# A minibinder against PTS ascorbate transporter subunit IIB

Target, PTS ascorbate transporter subunit IIB from *Aerococcus christensenii*: MLKIVAACGNGMGSSLMVKLKIESVCQEMGIDAHIDHMSIGDAKNVYRNYDIIICSQALLHNFSQLENIKVIGLRNLLSTEEIKEKFIENDIK

Starting minibinder, 66 residues: SLEEGQRKLGALRDSLARRDYRRAFEDLGDALNAMEEGEMSAEAIAEVNRLIRRYPPALVRQARAN

Structure prediction before any mutation:
């Protein structure tokens, strides 16, 4: 089971929607994943518990020094097609 | 720009007011992009979050639709 965290710079309500969209995409693609959502700062503190960080492409630099984790940046956090594309590009199964 | 963020907030408010939830979800994605790129004031961000909390069942349904 993959562990994924949606890391957002702004607001708890928006990160929930991102989490829900990622869950929907994983279900469609047949990916067995657990999705959490939290702030950028919290994600940096607990990233060792996760396989993947997803955030806005604008905030990717926050995670540039982390090891042993995939960091995926999205231009549109709620885009089904972009999330699928990034999962394929990063060999997420 | 903050002007871009205000326009995206306006679009989101309008689609939610019309109960056009498919469009509202797209507008929400645009607003979130503006937030993360720094194109929204703190006040605009708070308003987006308030709107999400106001309409959770309809937006949850759109989040789960592919």
């Amino acid at each position: 089971m993959l562990k994924i965290v949606a890391a957002c710079g702004n607001g708890m309500g928006s990160s929930l929607m991102v989490k829900l969209k990622i869950e929907s995409v994983c279900q469609e693609m047949g990916i067995d994943a657990h999705i959490d959502h939290m702030s950028i700062g919290d994600a940096k503190n607990v990233y060792r518990n996760y396989d993947i960080i997803i955030c806005s492409q604008a905030l990717l630099h926050n995670f540039s020094q982390l090891e042993n984790i995939k960091v995926i940046g999205l231009r549109n956090l709620l885009s089904t097609e972009e999330i699928k594309e990034k999962f394929i590009e990063n060999d997420i199964k | 720009s903050l002007e871009e963020g205000q326009r995206k907030l306006g679009a989101l408010r309008d689609s939610l007011a019309r109960r056009d939830y498919r469009r509202a979800f797209e507008d929400l994605g645009d607003a979130l992009n503006a937030m993360e790129e720094g194109e929204m004031s703190a006040e605009a961000i708070a308003e987006v979050n308030r709107l999400i909390r106001r309409y959770p069942p309809a937006l949850v349904r759109q989040a789960r639709a592919n």

The site combined a target loop containing G9 and N10, a helix running through S14, M17, L20, K21, S24 and E28, and nearby loops bearing L59, L77 and L78. In the starting design, binder helix 2 laid F25, L28 and L32 against target L78 and brought M35 and E36 to the G9–N10 loop. Binder helix 3 followed the target helix and ended in a short tail near target S24 and E28.

All structures and binding effects described here were computational predictions, not experimental measurements. Each trial modified the best design so far, called the baseline, and was judged against it. Substitutions always refer to the binder.

## The G9–N10 loop and the binder's C-terminus

Trial 1 combined E36Q and R64Q, and the modelled interaction got weaker. Binder E36 had hydrogen-bonded to the backbone of target G9 and N10 and to the N10 side chain. Glutamine kept the bond to G9 but lost those to N10, along with the packing against target L77. Binder position 64 retained its backbone hydrogen bond to target S24. A carboxylate is well suited to accepting bonds from successive backbone NH groups, which made E36Q the likelier cause, although it was not tested alone.

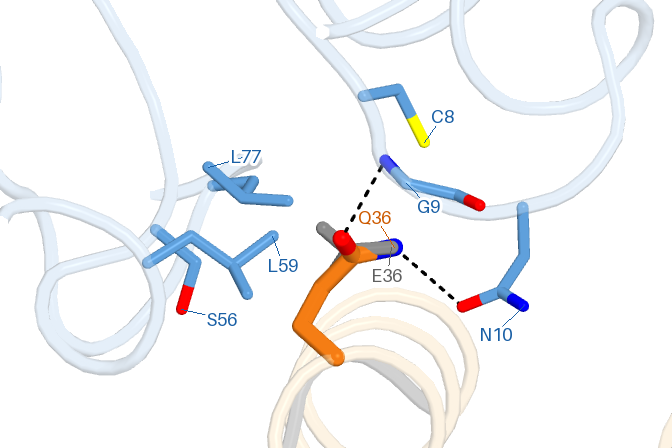
E36Q beside target G9, N10 and L77, with the old side chain in gray, the new one in orange and target residues in blue. Only one of the repeated predictions is pictured each time, with dashes for its possible hydrogen bonds; the description keeps to bonds found in a majority of the models.

In trial 2, E36M was predicted to be deleterious. Methionine rested against target C8, S56 and L59 but made no hydrogen bonds to the loop. Filling the space with a side chain of similar length apparently could not replace the polar contacts.

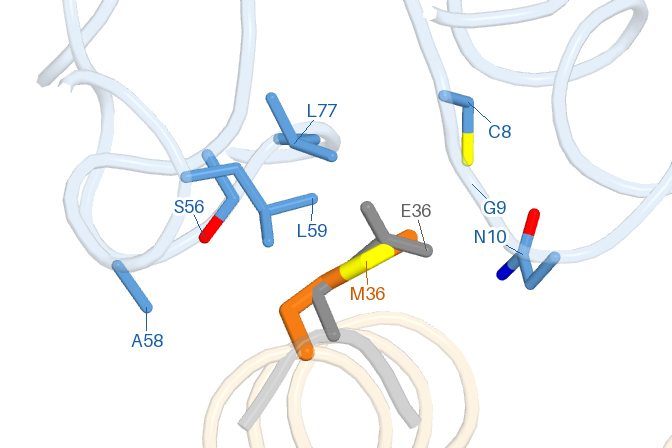
E36M among target C8, G9, N10, S56 and L59.

Trial 3 introduced L32E and N33R, which made the modelled interaction much weaker. Binder L32 had lain against target S14 and L78, while N33 only grazed target R75. The variant could not be placed reliably on the target. Burying a carboxylate beside a leucine and bringing two arginines together were both plausible penalties, but their shares could not be separated.

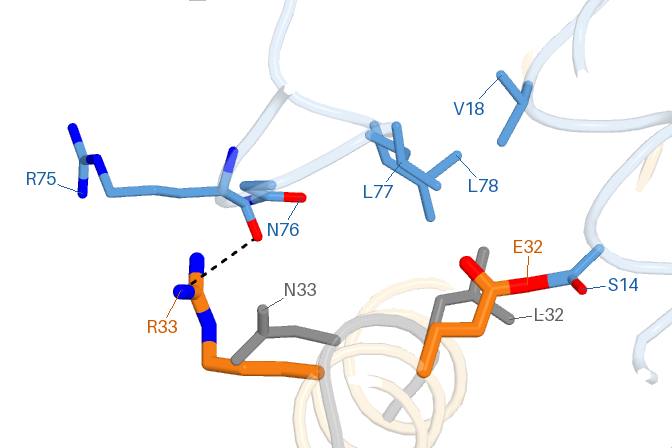
L32E and N33R near target S14, R75 and L78.

N66D, in trial 4, weakened the modelled interaction. The binder's terminal asparagine had hydrogen-bonded to target S24 and E28, whereas aspartate made only glancing contact with target K21, E28 and T80. Elsewhere, binder Y55 met target M17, and binder V60 left target L20. Aspartate lacks the amide's hydrogen-bond donor, and its charge may also have been repelled by target E28.

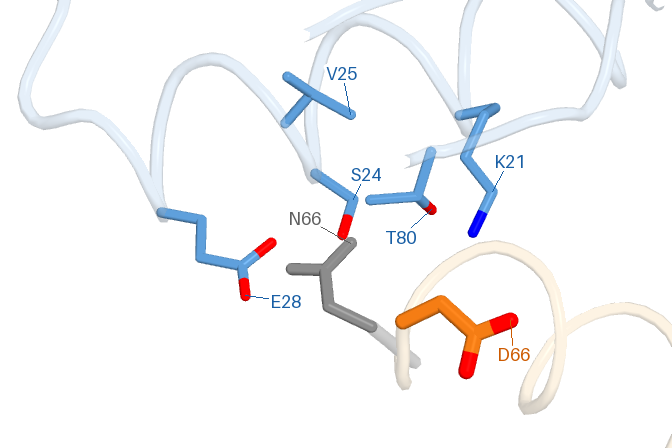
N66D with target K21, S24, E28 and T80.

Trial 5 paired N33W with E36W and was predicted to be strongly deleterious. No dependable binding arrangement emerged. Tryptophan at position 36 removed the carboxylate that had engaged the target loop, and the two bulky rings may have crowded the interface as well. Neither could be assigned the whole effect.

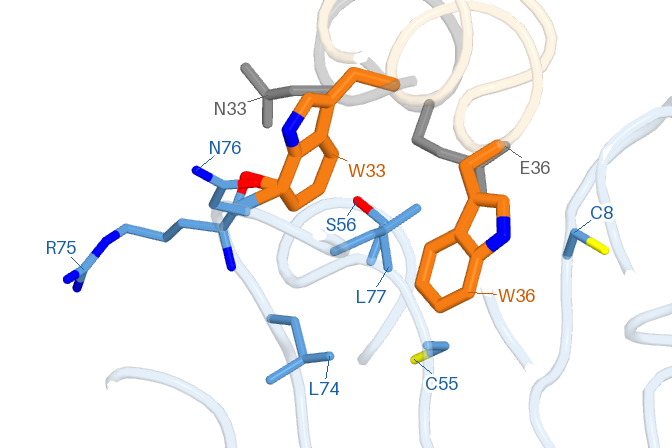
E36W and N33W near target C8, S56, R75 and L77.

With E36K alone, in trial 6, the modelled interaction became far weaker. The binder again had no well-defined position on the target. Backbone NH groups offer a favorable environment for an anion, so a lysine ammonium group, unable to accept their hydrogen bonds, was probably a poor match for this loop.

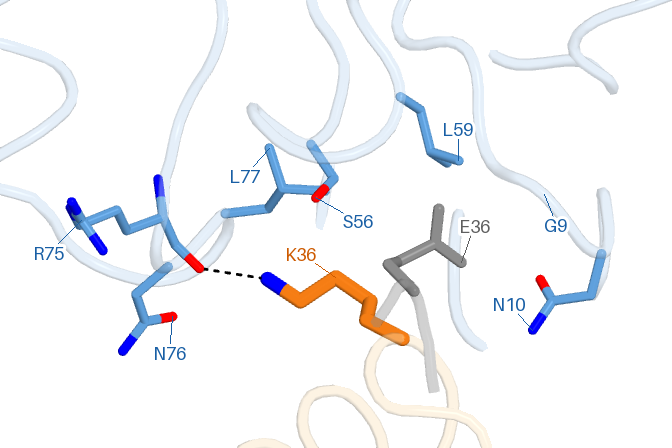
E36K beside target G9, N10, S56 and L59.

Trial 7 tested R64E, and the prediction was deleterious. The backbone hydrogen bond to target S24 survived, but binder V60 lost its contact with target L20. The local contacts did not explain the result, though a less favorable charge balance near target E28 was one possibility.

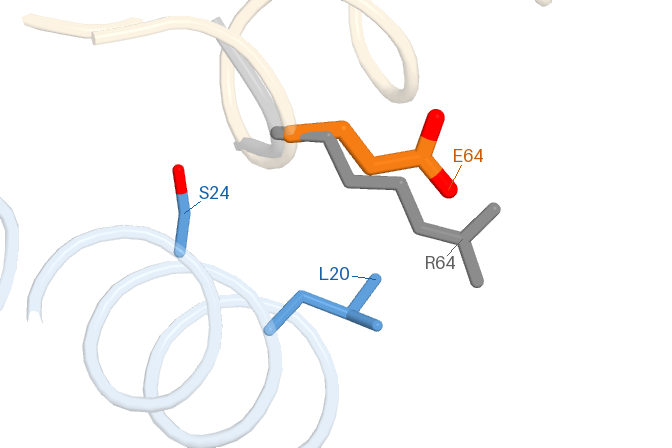
R64E with target L20 and S24.

V60L and N66W together gave a weaker modelled interaction in trial 8. Binder residue 60 shifted from target L20 to M17, and W66 leaned on target E28 without any of the asparagine's hydrogen bonds. New contacts from binder N33, E37 and Q62 to target R75, A58 and K21, respectively, did not compensate. As with N66D, loss of the terminal amide may have mattered, but V60L could also have contributed.

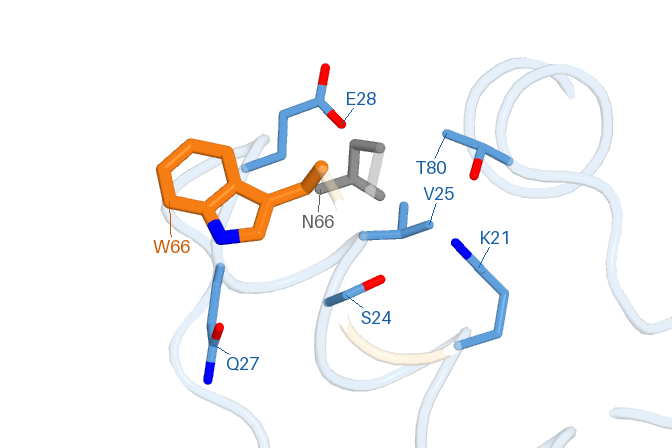
N66W near target S24, E28 and T80.

## Helix 2 and the rim of the site

Trial 9, F25I with N49K, was predicted to be neutral. Binder F25 had packed against target K21 and L78, which isoleucine scarcely reached. Binder N49 had brushed target G11, G13 and S14, and lysine found no consistent partner. Binder M35 and E36 lost some contact with target N10, as did binder I52 with target S14. Meanwhile, binder E26 and D30 gained hydrogen bonds to target N76, and binder N33 settled against target R75. These changes may have offset one another, and the baseline was retained.

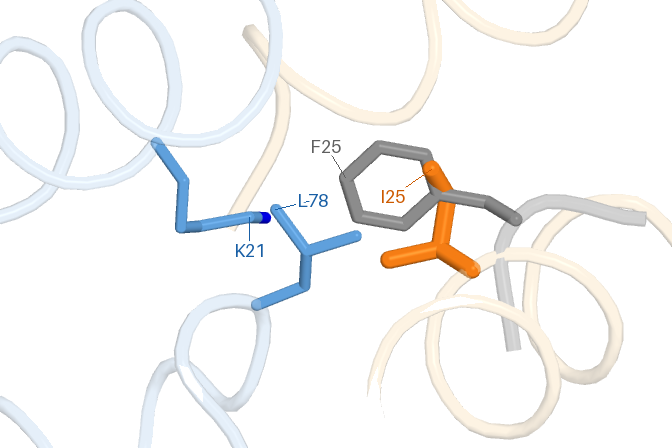
F25I beside target K21 and L78.

In trial 10, L32F and E37R left the modelled interaction essentially unchanged. Phenylalanine kept the contact with target S14 and exchanged L78 for C8, V18 and L77, while binder residue 37 remained at the fringe of target A58. Position 32 thus seemed to tolerate a larger nonpolar group, but the pair offered no advantage and was not kept.

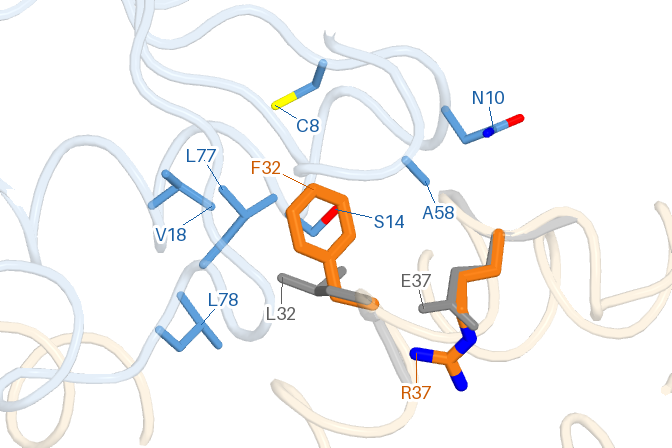
L32F and E37R among target C8, S14, V18, A58 and L77.

E36V was predicted to be deleterious in trial 11. Valine still touched target S56 and L59 but could not hydrogen-bond to the loop, and packing against target N10 passed from binder M35 to L32. As with methionine, nonpolar contact appeared insufficient at this position.

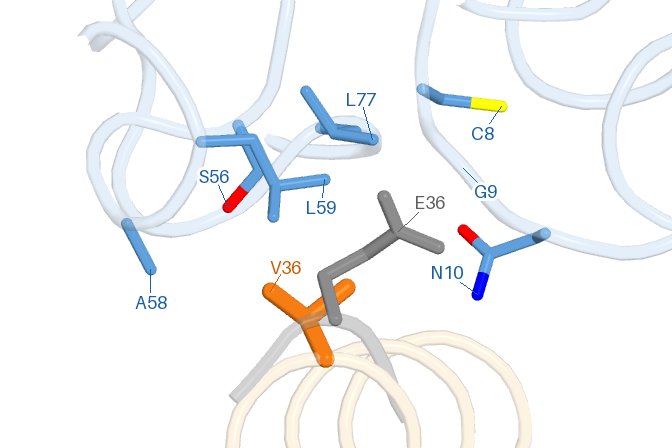
E36V with target G9, N10, S56 and L59.

Trial 12 made A65Q, with a neutral predicted effect. The hydrogen bond to target K21 came from the binder's backbone and persisted, which probably explained why the side chain made little difference. Alanine stayed in the baseline.

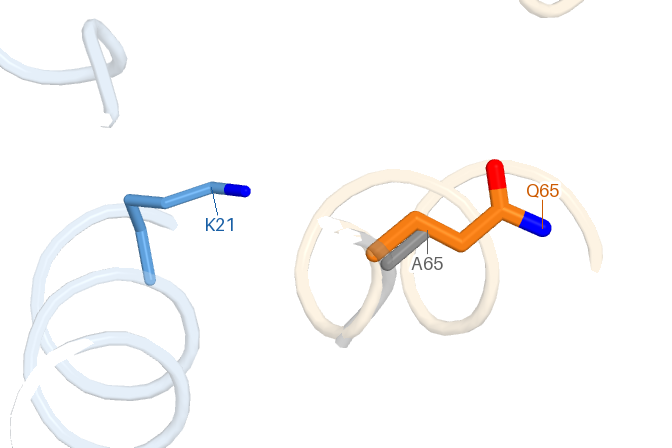
A65Q next to target K21.

Trial 13 combined L32I and N49D, and the modelled interaction got stronger. Isoleucine preserved leucine's contacts with target S14 and L78. Aspartate turned a marginal contact into a hydrogen bond with the backbone of target G13, near the start of a helix, where exposed NH groups and the helix dipole commonly favor a negative charge. This suggested a role for N49D, although no variant isolated it. Both substitutions entered the baseline.

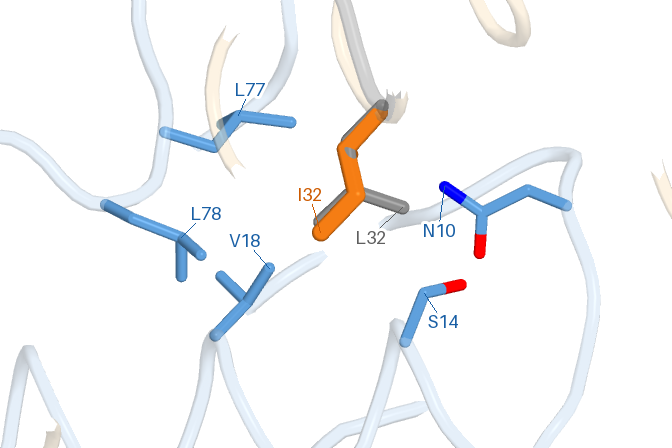
L32I near target S14, L77 and L78.

## The M17–L78 surface and its neighbors

In trial 14, L28P and E36A were predicted to be strongly deleterious. In the baseline, binder L28 touched target L78 and binder E36 held the G9–N10 loop, but the variant yielded no trustworthy complex. Proline could have distorted helix 2, while alanine removed the loop-binding carboxylate. Either or both might have been responsible.

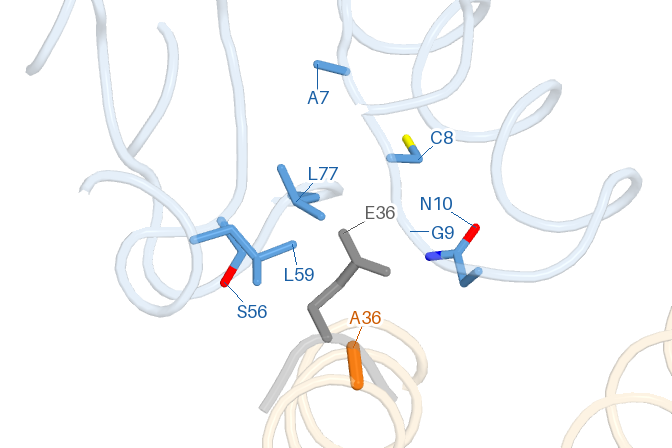
E36A, with the variant laid onto the earlier design's pose, beside target C8, G9, N10 and S56.

L28F alone made the modelled interaction much weaker in trial 15. Leucine's fit against target L78 gave way to an uncertain placement of the whole binder. Because phenylalanine is also hydrophobic, the likely difficulty was shape: a broad, rigid ring may not have fitted the space beside target M17 and L78.

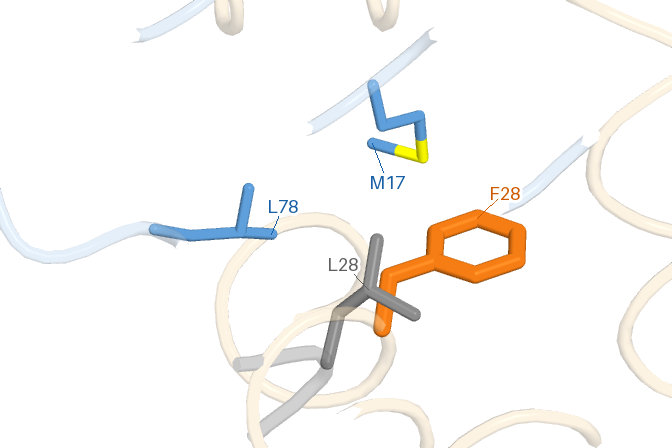
L28F with target M17 and L78.

Trial 16 brought in L28M and Q62E, a pair predicted to be deleterious. Methionine contacted target M17 and L78, and binder residue 62 still only skimmed target K21. Binder I32 lost target L78 and binder N66 lost target T80, although binder N33 gained a hydrogen bond to target N76 and binder E36 reached target L77. The flexible methionine may have been accommodated at a cost to neighboring packing, but an effect of the added charge could not be excluded.

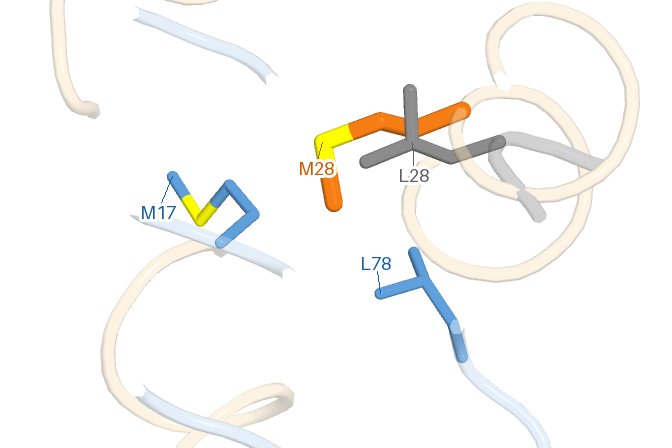
L28M beside target M17 and L78.

In trial 17, P56L was predicted to be beneficial. Proline had made no persistent target contact, leucine only brushed target M17, and binder L59 lost its own contact with that methionine. The contacts therefore did not account for the gain. Replacing a proline restores a backbone NH and may have made helix 3 more regular. The substitution was carried forward.

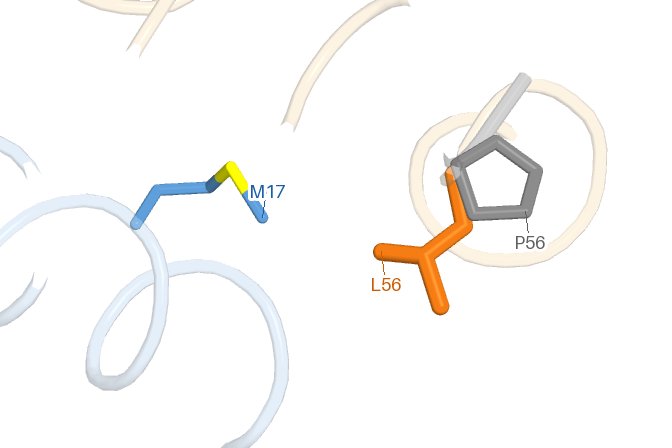
P56L near target M17.

L28K and R64Q, in trial 18, greatly weakened the modelled interaction. Binder L28 had been lying against target M17 and L78, and the variant had no reliable bound geometry. A charge on this nonpolar patch was a plausible cause. However, R64Q had also been present in trial 1 and was never examined alone.

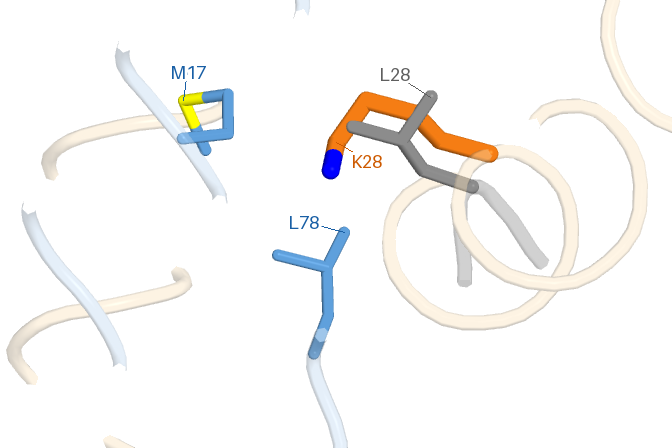
L28K with target M17 and L78.

Trial 19 paired M35Q with V60T and strengthened the modelled interaction. Glutamine gave up methionine's packing against target N10, kept the backbone hydrogen bond to it, and added a hydrogen bond to target S14. Threonine, similar in shape to valine, stayed against target L20. Binder D49 gained contact with target G11, while binder E36 lost its bond to the target N10 side chain, binder I52 left target S14, and binder A65 lost its bond to target K21. An amide may have suited the polar surroundings of position 35 better than a thioether, but the gain belonged to the pair, and both substitutions were kept.

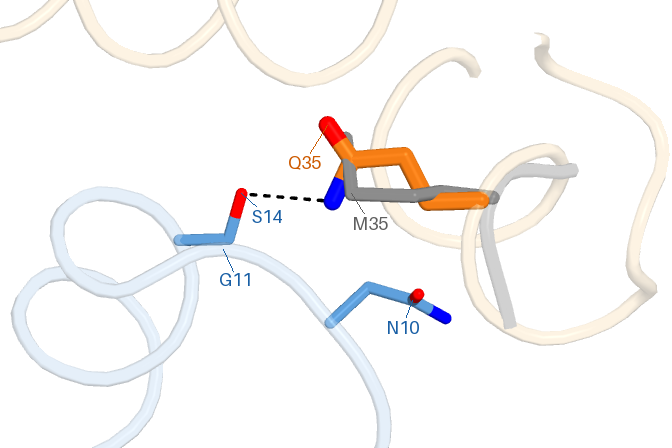
M35Q among target N10, G11 and S14.

## The interface as a whole

The best design came from trial 19 and carried L32I, M35Q, N49D, P56L and V60T. Its modelled interaction was far stronger than that of the starting design, and its interface was predicted with confidence.

Final sequence: SLEEGQRKLGALRDSLARRDYRRAFEDLGDAINAQEEGEMSAEAIAEVDRLIRRYLPALTRQARAN

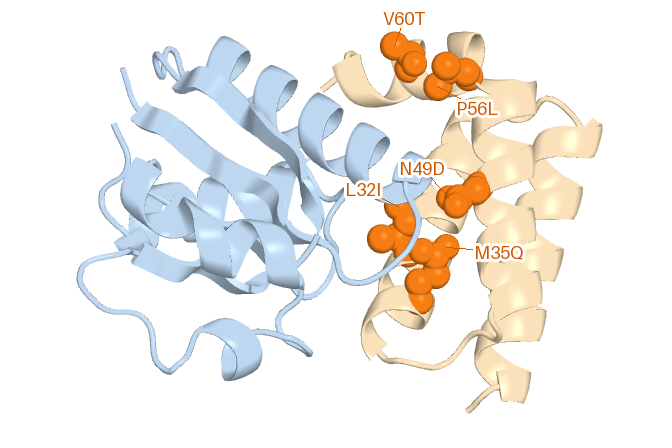
The whole final complex, with the target in pale blue, the binder in pale orange and side chains that differ from the start as orange spheres.

The predictions favored polar recognition of the target segment from G9 to S14. Glutamate at binder position 36 engaged the backbone of target G9 and N10, and every variant that replaced it fared worse. Aspartate at binder position 49 bonded to the target G13 backbone, and glutamine at 35 to target S14, although each arrived with a second substitution. Binder I45 and I52 added packing against target N10 and against G13 and M17, respectively.

Around target M17 and L78, the predictions favored nonpolar side chains of suitable shape. Leucine was the best residue tried at binder position 28, whereas position 32 accommodated leucine, isoleucine or phenylalanine. Binder F25 covered target K21 and L78 but seemed less exacting. Along helix 3, leucine was preferred to proline at 56, T60 and A63 lay against target L20, and the backbone of binder A63 and R64 bonded to target K21 and S24.

The changes to avoid, as predicted, were loss or reversal of the charge at binder position 36, an aromatic ring at 28, and acidic residues at 64 or 66, even though N66 was not among the final design's main contacts. Paired substitutions also cautioned against a charge at 28 or 32 and a proline at 28.